# Fitting a minibinder to a DUF4864 domain

How can a small protein cover a surface where greasy side chains lie among positive charges? That is the problem posed by this site on a DUF4864 domain-containing protein from Hyphomicrobiales. Its helices and strands offer nonpolar patches to bury, but the neighbouring arginines, lysines and backbone groups need either water or a polar partner.

Target sequence: MWEVNMDNAASRRMFLMAAACLLATPLSAQETPDMTGAQSAIKGQLEAFLADDAKGAYAYAAPNIKRLFPTVERFMSMVEQGYQPVRRPSSYSFGQSIPMAGDTVLQEVLLVDGDGKGWKAIYRMQRQPDGTWKIAGVSLKAADLPTA

Starting minibinder, 74 residues: MSEKVRFMVPFMRGGRDLFYLFEVPASEITDEQAERVAERMQDYLLANLGRDMTEEELRRKIRELIRQVKEEDQ

Predicted structure:
């Protein structure tokens, strides 16, 4: 999964973040987005898809998505028709996270589908008033990997 | 490289719930631009929830949004 050139960029950024802030600081000094919460929501939805738990997967959709797809069946139809690498990934990993205005984070997810083809997904993650994270959108692009 | 950025657009026509798939070459739009287009398209759909639409209207709107985000980055 980490065989694209993203590893080098992530490694350099990780070294810059290697200060011992993890153990000592309350969160007030960081102002970084809560990547763990957003990533956990993505992981939760992908696991629900793989477990065929359509209601569980739908629960991670943000309110605007639920208004556009007002039933679990309509939501699942959209995923099946246009987002198959998300529906049944064989593997995935988190890439770059980009904080945005309005309690929004763009989270890159690198996916491998059941045929071994690579994909890059950009998840638009929205922090809710209660502090939880929901998925407000996903764009999907085939990764530039050769098919053997 | 047949890389495409994909927009899946729900719409209603004649009382049926349908999907319109719009693709643009990945070379013509950055990832950040695609996210702005997606967000604005969602806003448009929500403002027109329940209205019958045609694929031509949706295509025209997406092309307009793509033009907008490109001009904003110039």
């Amino acid at each position: 999964m980490w065989e694209v050139n993203m590893d080098n960029a992530a490694s350099r950024r990780m070294f810059l973040m290697a200060a011992a802030c993890l153990l000592a600081t309350p969160l007030s000094a960081q102002e970084t987005p809560d990547m763990t919460g957003a990533q956990s929501a993505i992981k939760g939805q992908l696991e629900a898809f793989l477990a065929d738990d359509a209601k569980g997967a739908y629960a991670y959709a943000a309110p605007n998505i639920k208004r556009l797809f007002p039933t679990v069946e309509r939501f699942m139809s959209m995923v099946e028709q246009g987002y198959q690498p998300v529906r049944r990934p064989s593997s995935y990993s988190f890439g770059q996270s980009i904080p945005m205005a309005g309690d929004t984070v763009l989270q890159e997810v690198l996916l491998v589908d059941g045929d071994g083809k690579g994909w890059k997904a950009i998840y638009r993650m929205q922090r809710q008033p209660d502090g939880t994270w929901k998925i407000a959108g996903v764009s999907l692009k085939a990764a530039d990997l050769p098919t053997a | 490289m047949s890389e495409k950025v994909r927009f899946m657009v729900p719409f209603m026509r004649g009382g049926r719930d349908l999907f319109y798939l719009f693709e643009v070459p990945a070379s013509e739009i950055t990832d950040e631009q695609a996210e702005r287009v997606a967000e604005r398209m969602q806003d448009y759909l929500l403002a027109n929830l329940g209205r019958d639409m045609t694929e031509e209207e949706l295509r025209r709107k997406i092309r307009e949004l793509i033009r907008q985000v490109k001009e904003e980055d110039q």

The structures and changes in binding described here are all computed, and none is measured. Each variant is made from, and compared with, the best binder so far, called the reference. Edits always refer to the binder.

## 1. E39Q

Is E39Q expected to weaken or strengthen binding?

Prediction: Neither; it holds steady. Glutamate and glutamine both rest against target Arg124 from the binder's first helix, so the charge seems dispensable here. The starting design remains the reference.

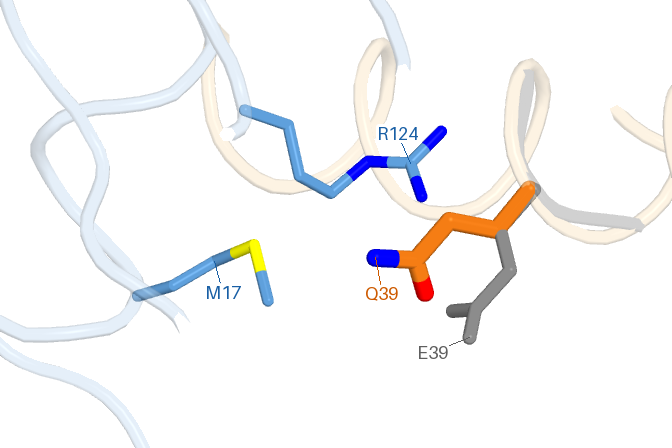
E39Q with target Met17 and Arg124, the old binder laid onto the new pose; close-ups show old side chains gray, new ones orange and target residues blue. These views use one predicted model apiece and draw its polar contacts as dashes; the discussion ignores those that don't recur across predictions.

## 2. E35Q+M53F

After E35Q+M53F, is the binder predicted to bind more or less avidly?

Prediction: Apparently neither, and the pair is not kept. In the first helix, binder Gln35 still touches target Leu106 but gives up glutamate's contact with Ile122, salt bridge to Arg124 and hydrogen bond to Ser139. Binder loop position 53 has no steady contact either way. The contacts do not explain why these losses cost so little.

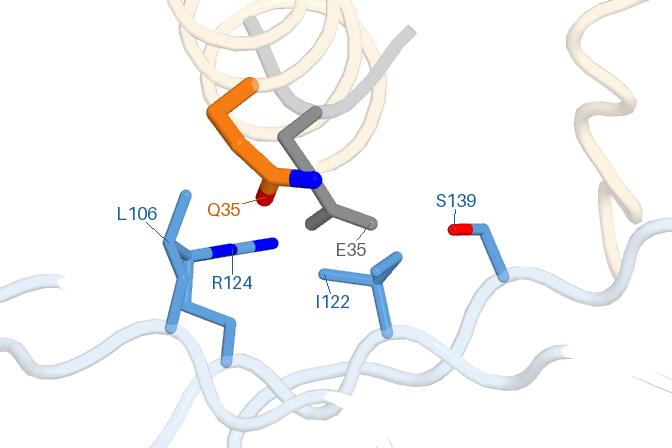
E35Q with target Leu106, Ile122, Arg124 and Ser139.

## 3. L18D

True or false: the L18D variant is predicted to bind less tightly than the reference.

Prediction: False; binding is roughly equal. This second-strand position loses its backbone hydrogen bond to target Arg74 and now only grazes it. Binder Asp17 gains a salt bridge to that arginine, which may compensate. Leucine stays.

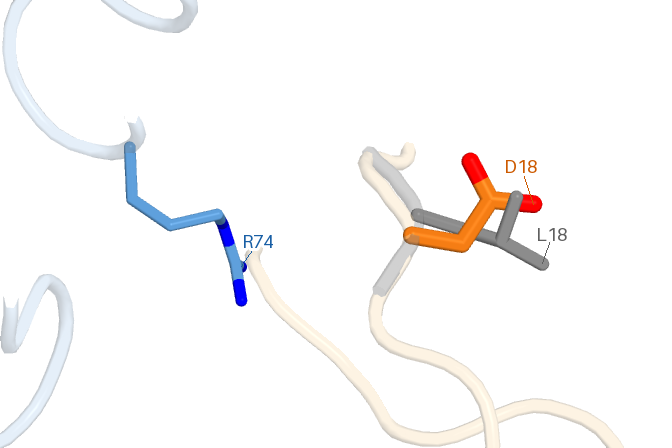
L18D beside target Arg74.

## 4. M8F+P10W

Does M8F+P10W help or hurt predicted binding?

Prediction: It hurts. In the reference's first strand, Met8 lies against target Gln81 and Tyr83, and Pro10 against target Phe69. The variant cannot be placed reliably. The aromatic rings may crowd the target's helices, but neither edit can be blamed alone.

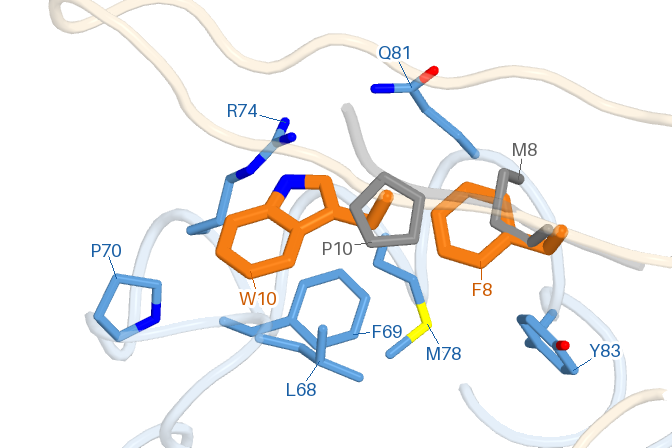
M8F+P10W laid onto the reference pose, with target Phe69, Gln81 and Tyr83.

## 5. L49R+I62V

Compared with the reference, does L49R+I62V improve predicted binding?

Prediction: No, binding declines. Binder Leu49, in a loop, only brushes target Arg67 and Leu68, while Ile62, in the binder's second helix, has no steady target contact. The variant's pose is uncertain. Repulsion from Arg67 or disturbed packing within the binder could contribute.

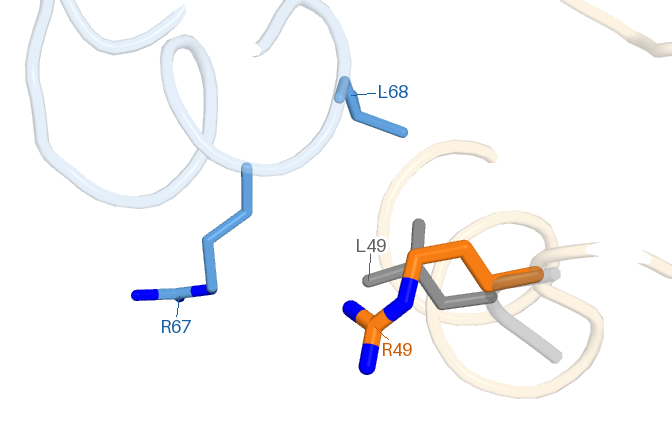
L49R with target Arg67 and Leu68.

## 6. E3Q

Does E3Q weaken or strengthen modelled binding?

Prediction: Neither; it is about the same. Binder loop residue Glu3 hydrogen-bonds to the backbone of target Asp144 while sitting near its like charge. Glutamine loses both interactions, which may cancel out, and the pose shifts. The edit is dropped.

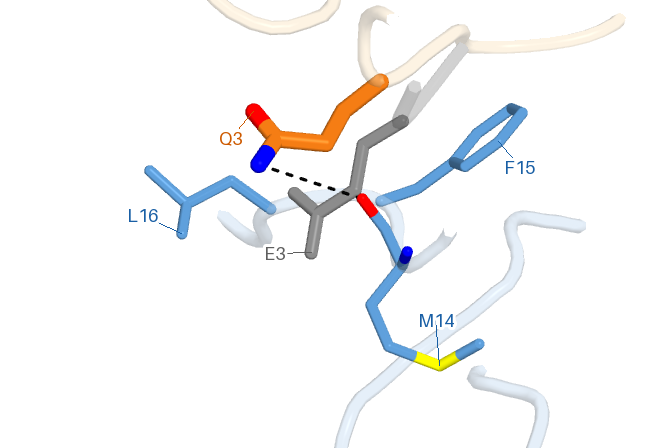
E3Q with target Met14, Phe15 and Leu16, the old binder laid onto the new pose.

## 7. P10E

After P10E, is the binder expected to bind more or less avidly?

Prediction: Far less avidly, it seems. Binder Pro10 meets target Phe69 in the reference, and no dependable pose emerges with glutamate. A carboxylate is costly to strip of water and probably suits this nonpolar spot poorly.

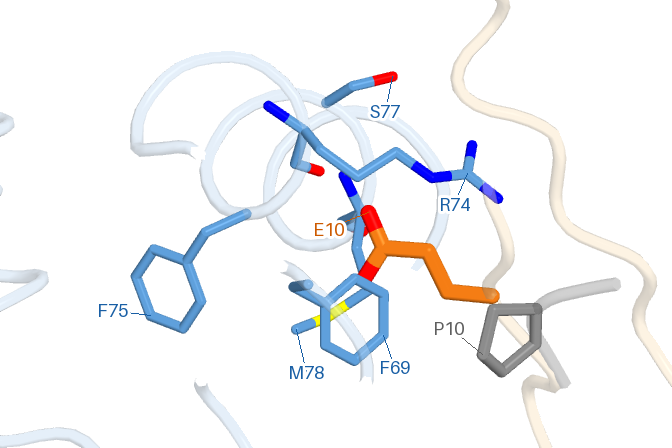
P10E laid onto the reference pose, with target Phe69, Arg74 and Met78.

## 8. F19I+A38L

True or false: the F19I+A38L variant is predicted to bind less tightly than the reference.

Prediction: False; it binds far more tightly and becomes the reference. In the second strand, binder Ile19 keeps phenylalanine's contacts with target Phe69, Ser77, Met78 and Gln81 but releases Arg74. In the first helix, where Ala38 hardly reaches target Arg124, binder Leu38 covers target Gly137 and Val138. Glycine has no side chain, so leucine plausibly fills an open space.

Elsewhere, binder Arg6 and Met8 gain backbone hydrogen bonds to target Leu140 and Tyr83, respectively. Target Arg74 trades its hydrogen bond with binder Leu18 for a salt bridge with binder Asp17. The credit cannot be divided between the edits.

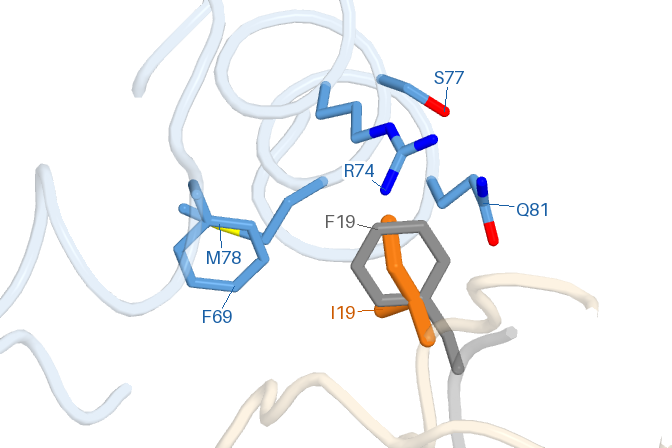
F19I with target Phe69, Arg74, Ser77, Met78 and Gln81.

## 9. P10R

Does P10R help or hurt computed binding?

Prediction: It hurts greatly. Binder Pro10 now nestles against target Leu68 and Phe69, whereas the arginine variant has no trustworthy placement. Both charges fare badly here, suggesting a need for proline's compact nonpolar ring or its restricted backbone.

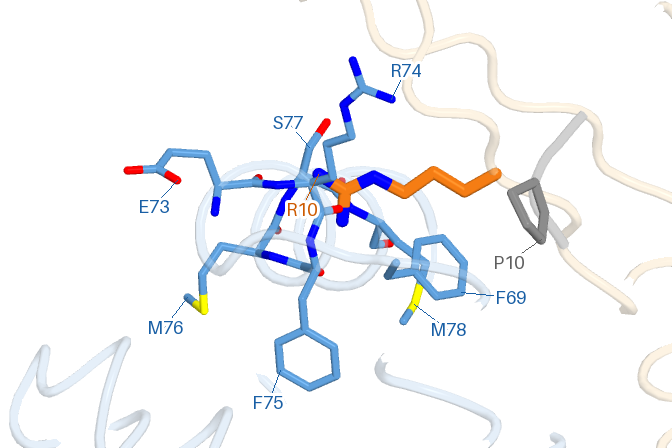
P10R laid onto the reference pose, with target Phe69, Glu73 and Arg74.

## 10. R6Y

Is the R6Y variant predicted to bind better than the reference?

Prediction: No, binding declines sharply. In the first strand, binder Arg6 hydrogen-bonds to the backbone of target Gly82 and pairs backbone to backbone with target Leu140. Tyrosine leaves the pose unresolved; its rigid ring may be unable to mimic arginine's long, flexible hydrogen-bond donor.

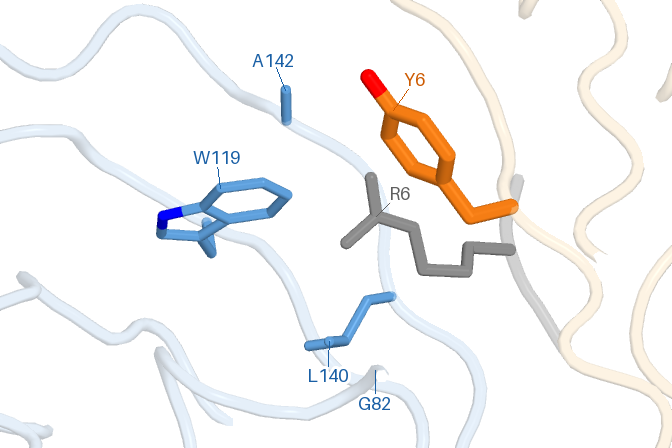
R6Y with target Gly82, Trp119, Leu140 and Ala142.

## 11. E35K

Is E35K expected to weaken or strengthen binding?

Prediction: It weakens binding greatly. Binder Glu35 touches target Leu106 and Ile122, forms a salt bridge with Arg124 and hydrogen-bonds to Ser139. With lysine there is no reliable pose, plausibly because a positive charge now faces the target's arginine.

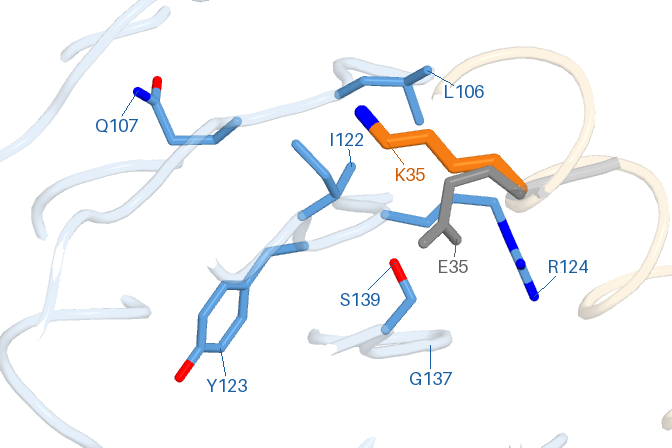
E35K laid onto the reference pose, with target Leu106, Ile122, Arg124 and Ser139.

## 12. R6T

After R6T, does the modelled binder bind more or less avidly?

Prediction: Much less avidly, it seems, and its placement is uncertain. Threonine generally suits strands, but is probably too short to replace binder Arg6's hydrogen bond to target Gly82.

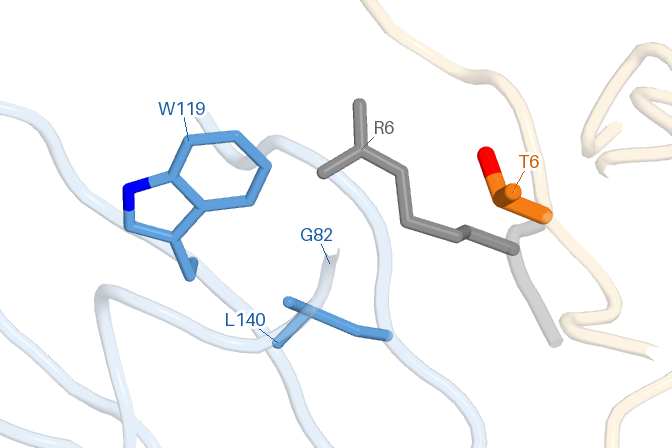
R6T laid onto the reference pose, with target Gly82, Trp119 and Leu140.

## 13. V5I

True or false: the V5I variant is predicted to bind less tightly than the reference.

Prediction: False; it binds more tightly, and the edit is kept. Both side chains lean on target Lys141 from the first strand, so the contacts offer no clear explanation. Isoleucine preserves valine's strand-friendly branching and may bury more of the lysine's hydrocarbon stem.

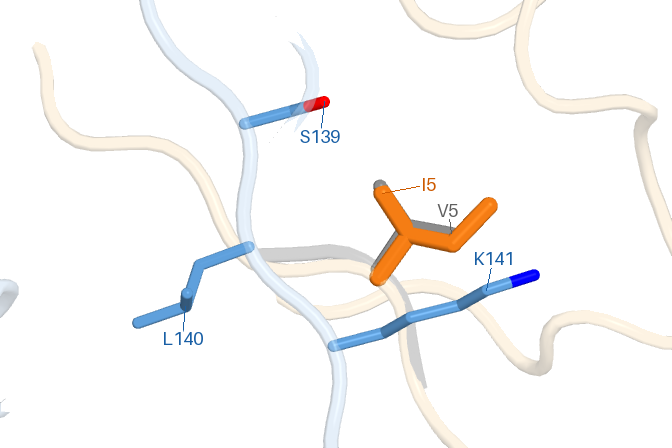
V5I with target Ser139, Leu140 and Lys141.

## 14. Q42E

Does Q42E help or hurt predicted binding?

Prediction: It hurts badly. From the first helix, binder Gln42 touches target Leu68 and hydrogen-bonds to target Asn64, Arg124 and the Ala136 backbone. The variant finds no convincing pose. Glutamate has nearly the same shape, but its carboxylate cannot donate a hydrogen bond, which this site probably requires.

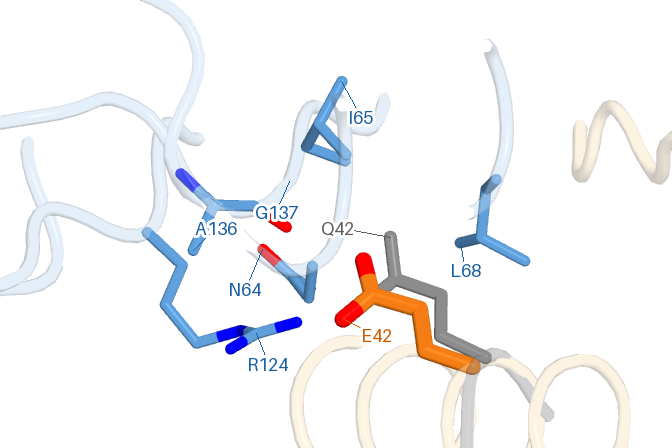
Q42E laid onto the reference pose, with target Asn64, Leu68, Arg124 and Ala136.

## 15. E35D

Compared with the reference, does E35D improve predicted binding?

Prediction: Yes, binding improves, and Asp35 joins the reference. Like glutamate, it touches target Leu106 and forms a salt bridge with target Arg124, though binder Gln42 loses its hydrogen bond to that arginine. The shorter side chain may fit more easily, but the contacts alone do not account for the gain.

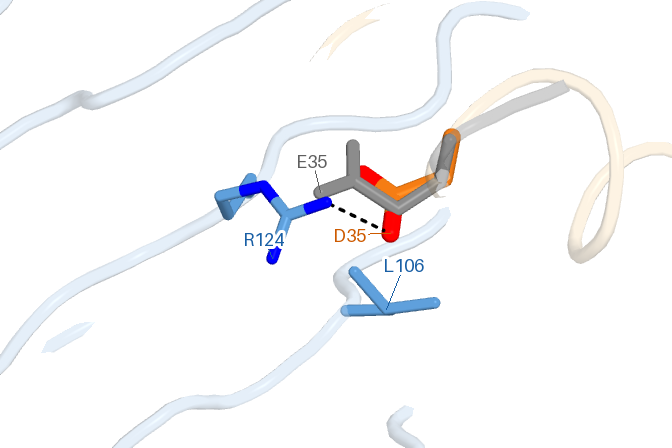
E35D with target Leu106 and Arg124.

## 16. I5F+R6L

Does I5F+R6L weaken or strengthen modelled binding?

Prediction: It weakens binding. Binder Phe5 still meets target Lys141. Binder Leu6 keeps the backbone pairing with target Leu140 and touches target Trp119, but loses the hydrogen bond and packing with Gly82. Binder Met8 also loses its hydrogen bond to target Tyr83, and binder Ile19 its contact with target Phe69. Losing arginine is a likely cause, given R6Y and R6T, although I5F may contribute.

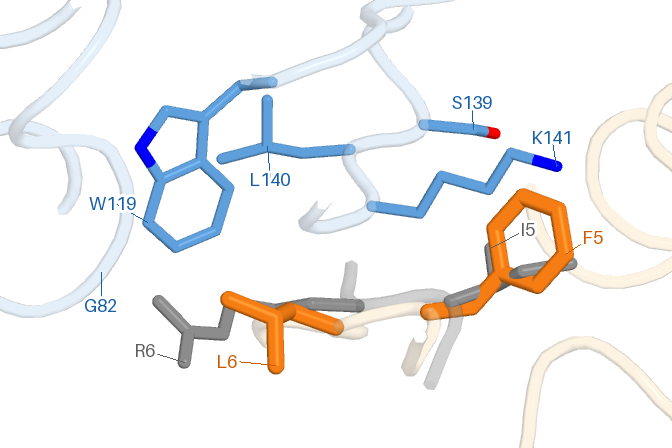
I5F+R6L with target Gly82, Trp119, Leu140 and Lys141.

## 17. P10F+L49W

After P10F+L49W, is the binder predicted to bind more or less avidly?

Prediction: Far less avidly, it seems. In the reference, Pro10 fits against target Leu68 and Phe69, while Leu49 skims target Arg67. The variant cannot be positioned with confidence. Nonpolar character alone may be insufficient at position 10, though the tryptophan could share the blame.

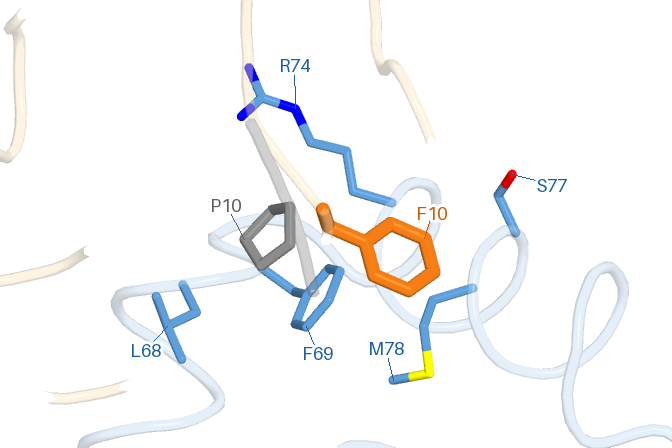
P10F laid onto the reference pose, with target Leu68, Phe69 and Met78.

## 18. E32V+D35Q

True or false: the E32V+D35Q variant is predicted to bind less tightly than the reference.

Prediction: False; it binds more tightly, and both edits are kept. In the first helix, Glu32 only grazes target Met100 and Leu106, whereas binder Val32 settles against Leu106. Binder Gln35 keeps its own Leu106 contact and exchanges aspartate's salt bridge for hydrogen bonds with target Arg124, Ser139 and the Ile122 backbone, also packing against Ile122. Binder Gln42 regains its hydrogen bond to target Arg124, while binder Glu39 loses its salt bridge there.

Glutamine at 35 makes none of these hydrogen bonds in variant 2, so its value may depend on its surroundings. Neither edit is tested alone.

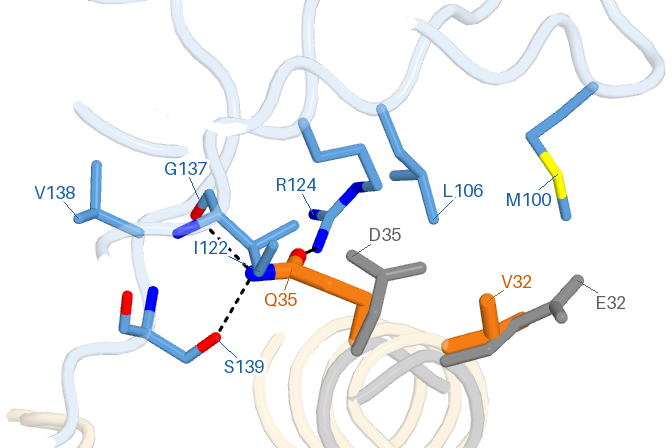
E32V+D35Q with target Met100, Leu106, Ile122, Arg124 and Ser139.

## 19. F7M+I19L

Does F7M+I19L help or hurt expected binding?

Prediction: Neither, so the reference stands. In the first strand, binder Met7 rests on target Ser139 as phenylalanine does. Binder Leu19 keeps isoleucine's contacts with target Phe69, Ser77, Met78 and Gln81. These nonpolar replacements appear to do the same jobs.

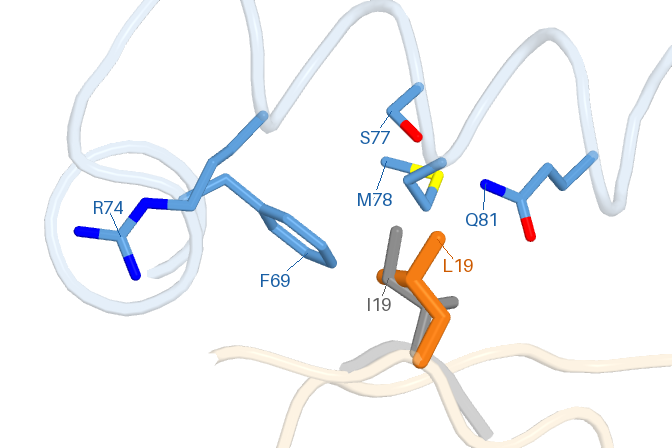
I19L with target Phe69, Arg74, Ser77, Met78 and Gln81.

## What this target wants from a binder

The best design is variant 18, which carries V5I+F19I+E32V+E35Q+A38L relative to the start. It is predicted to bind far better than the starting design, with a confidently modelled interface.

Final sequence: MSEKIRFMVPFMRGGRDLIYLFEVPASEITDVQAQRVLERMQDYLLANLGRDMTEEELRRKIRELIRQVKEEDQ

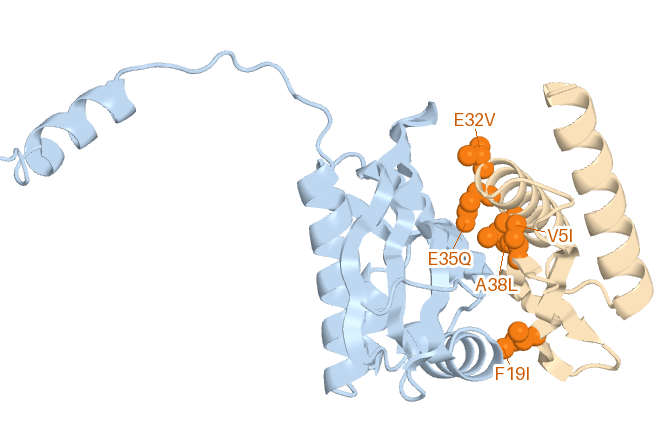
The final complex, with the target pale blue, the binder pale orange and side chains that differ from the start as orange spheres.

On the binder's strands, the predictions favor moderately sized nonpolar residues facing the target's helices: Met8, Pro10, and isoleucine or leucine at 19. They also favor Ile5 against target Lys141 and Arg6 reaching the backbone of target Gly82. Binder Asp17 supplies a salt bridge to target Arg74.

On the binder's first helix, they favor a mix of packing and hydrogen bonding. Val32 covers target Leu106 and Leu38 covers target Gly137, though each is supported only as part of a pair of edits. The unedited binder Leu46 rests on target Asn64, Arg67 and Leu68. Around target Arg124, the favored residues are glutamine at binder position 42 and, at 35, aspartate or, together with Val32, glutamine.

The predictions argue against replacing binder Arg6, putting charge or probably bulk at 10, and placing lysine at 35 or glutamate at 42. Despite the site's positive charges, they favor close fit and matched hydrogen bonds over simply adding acids.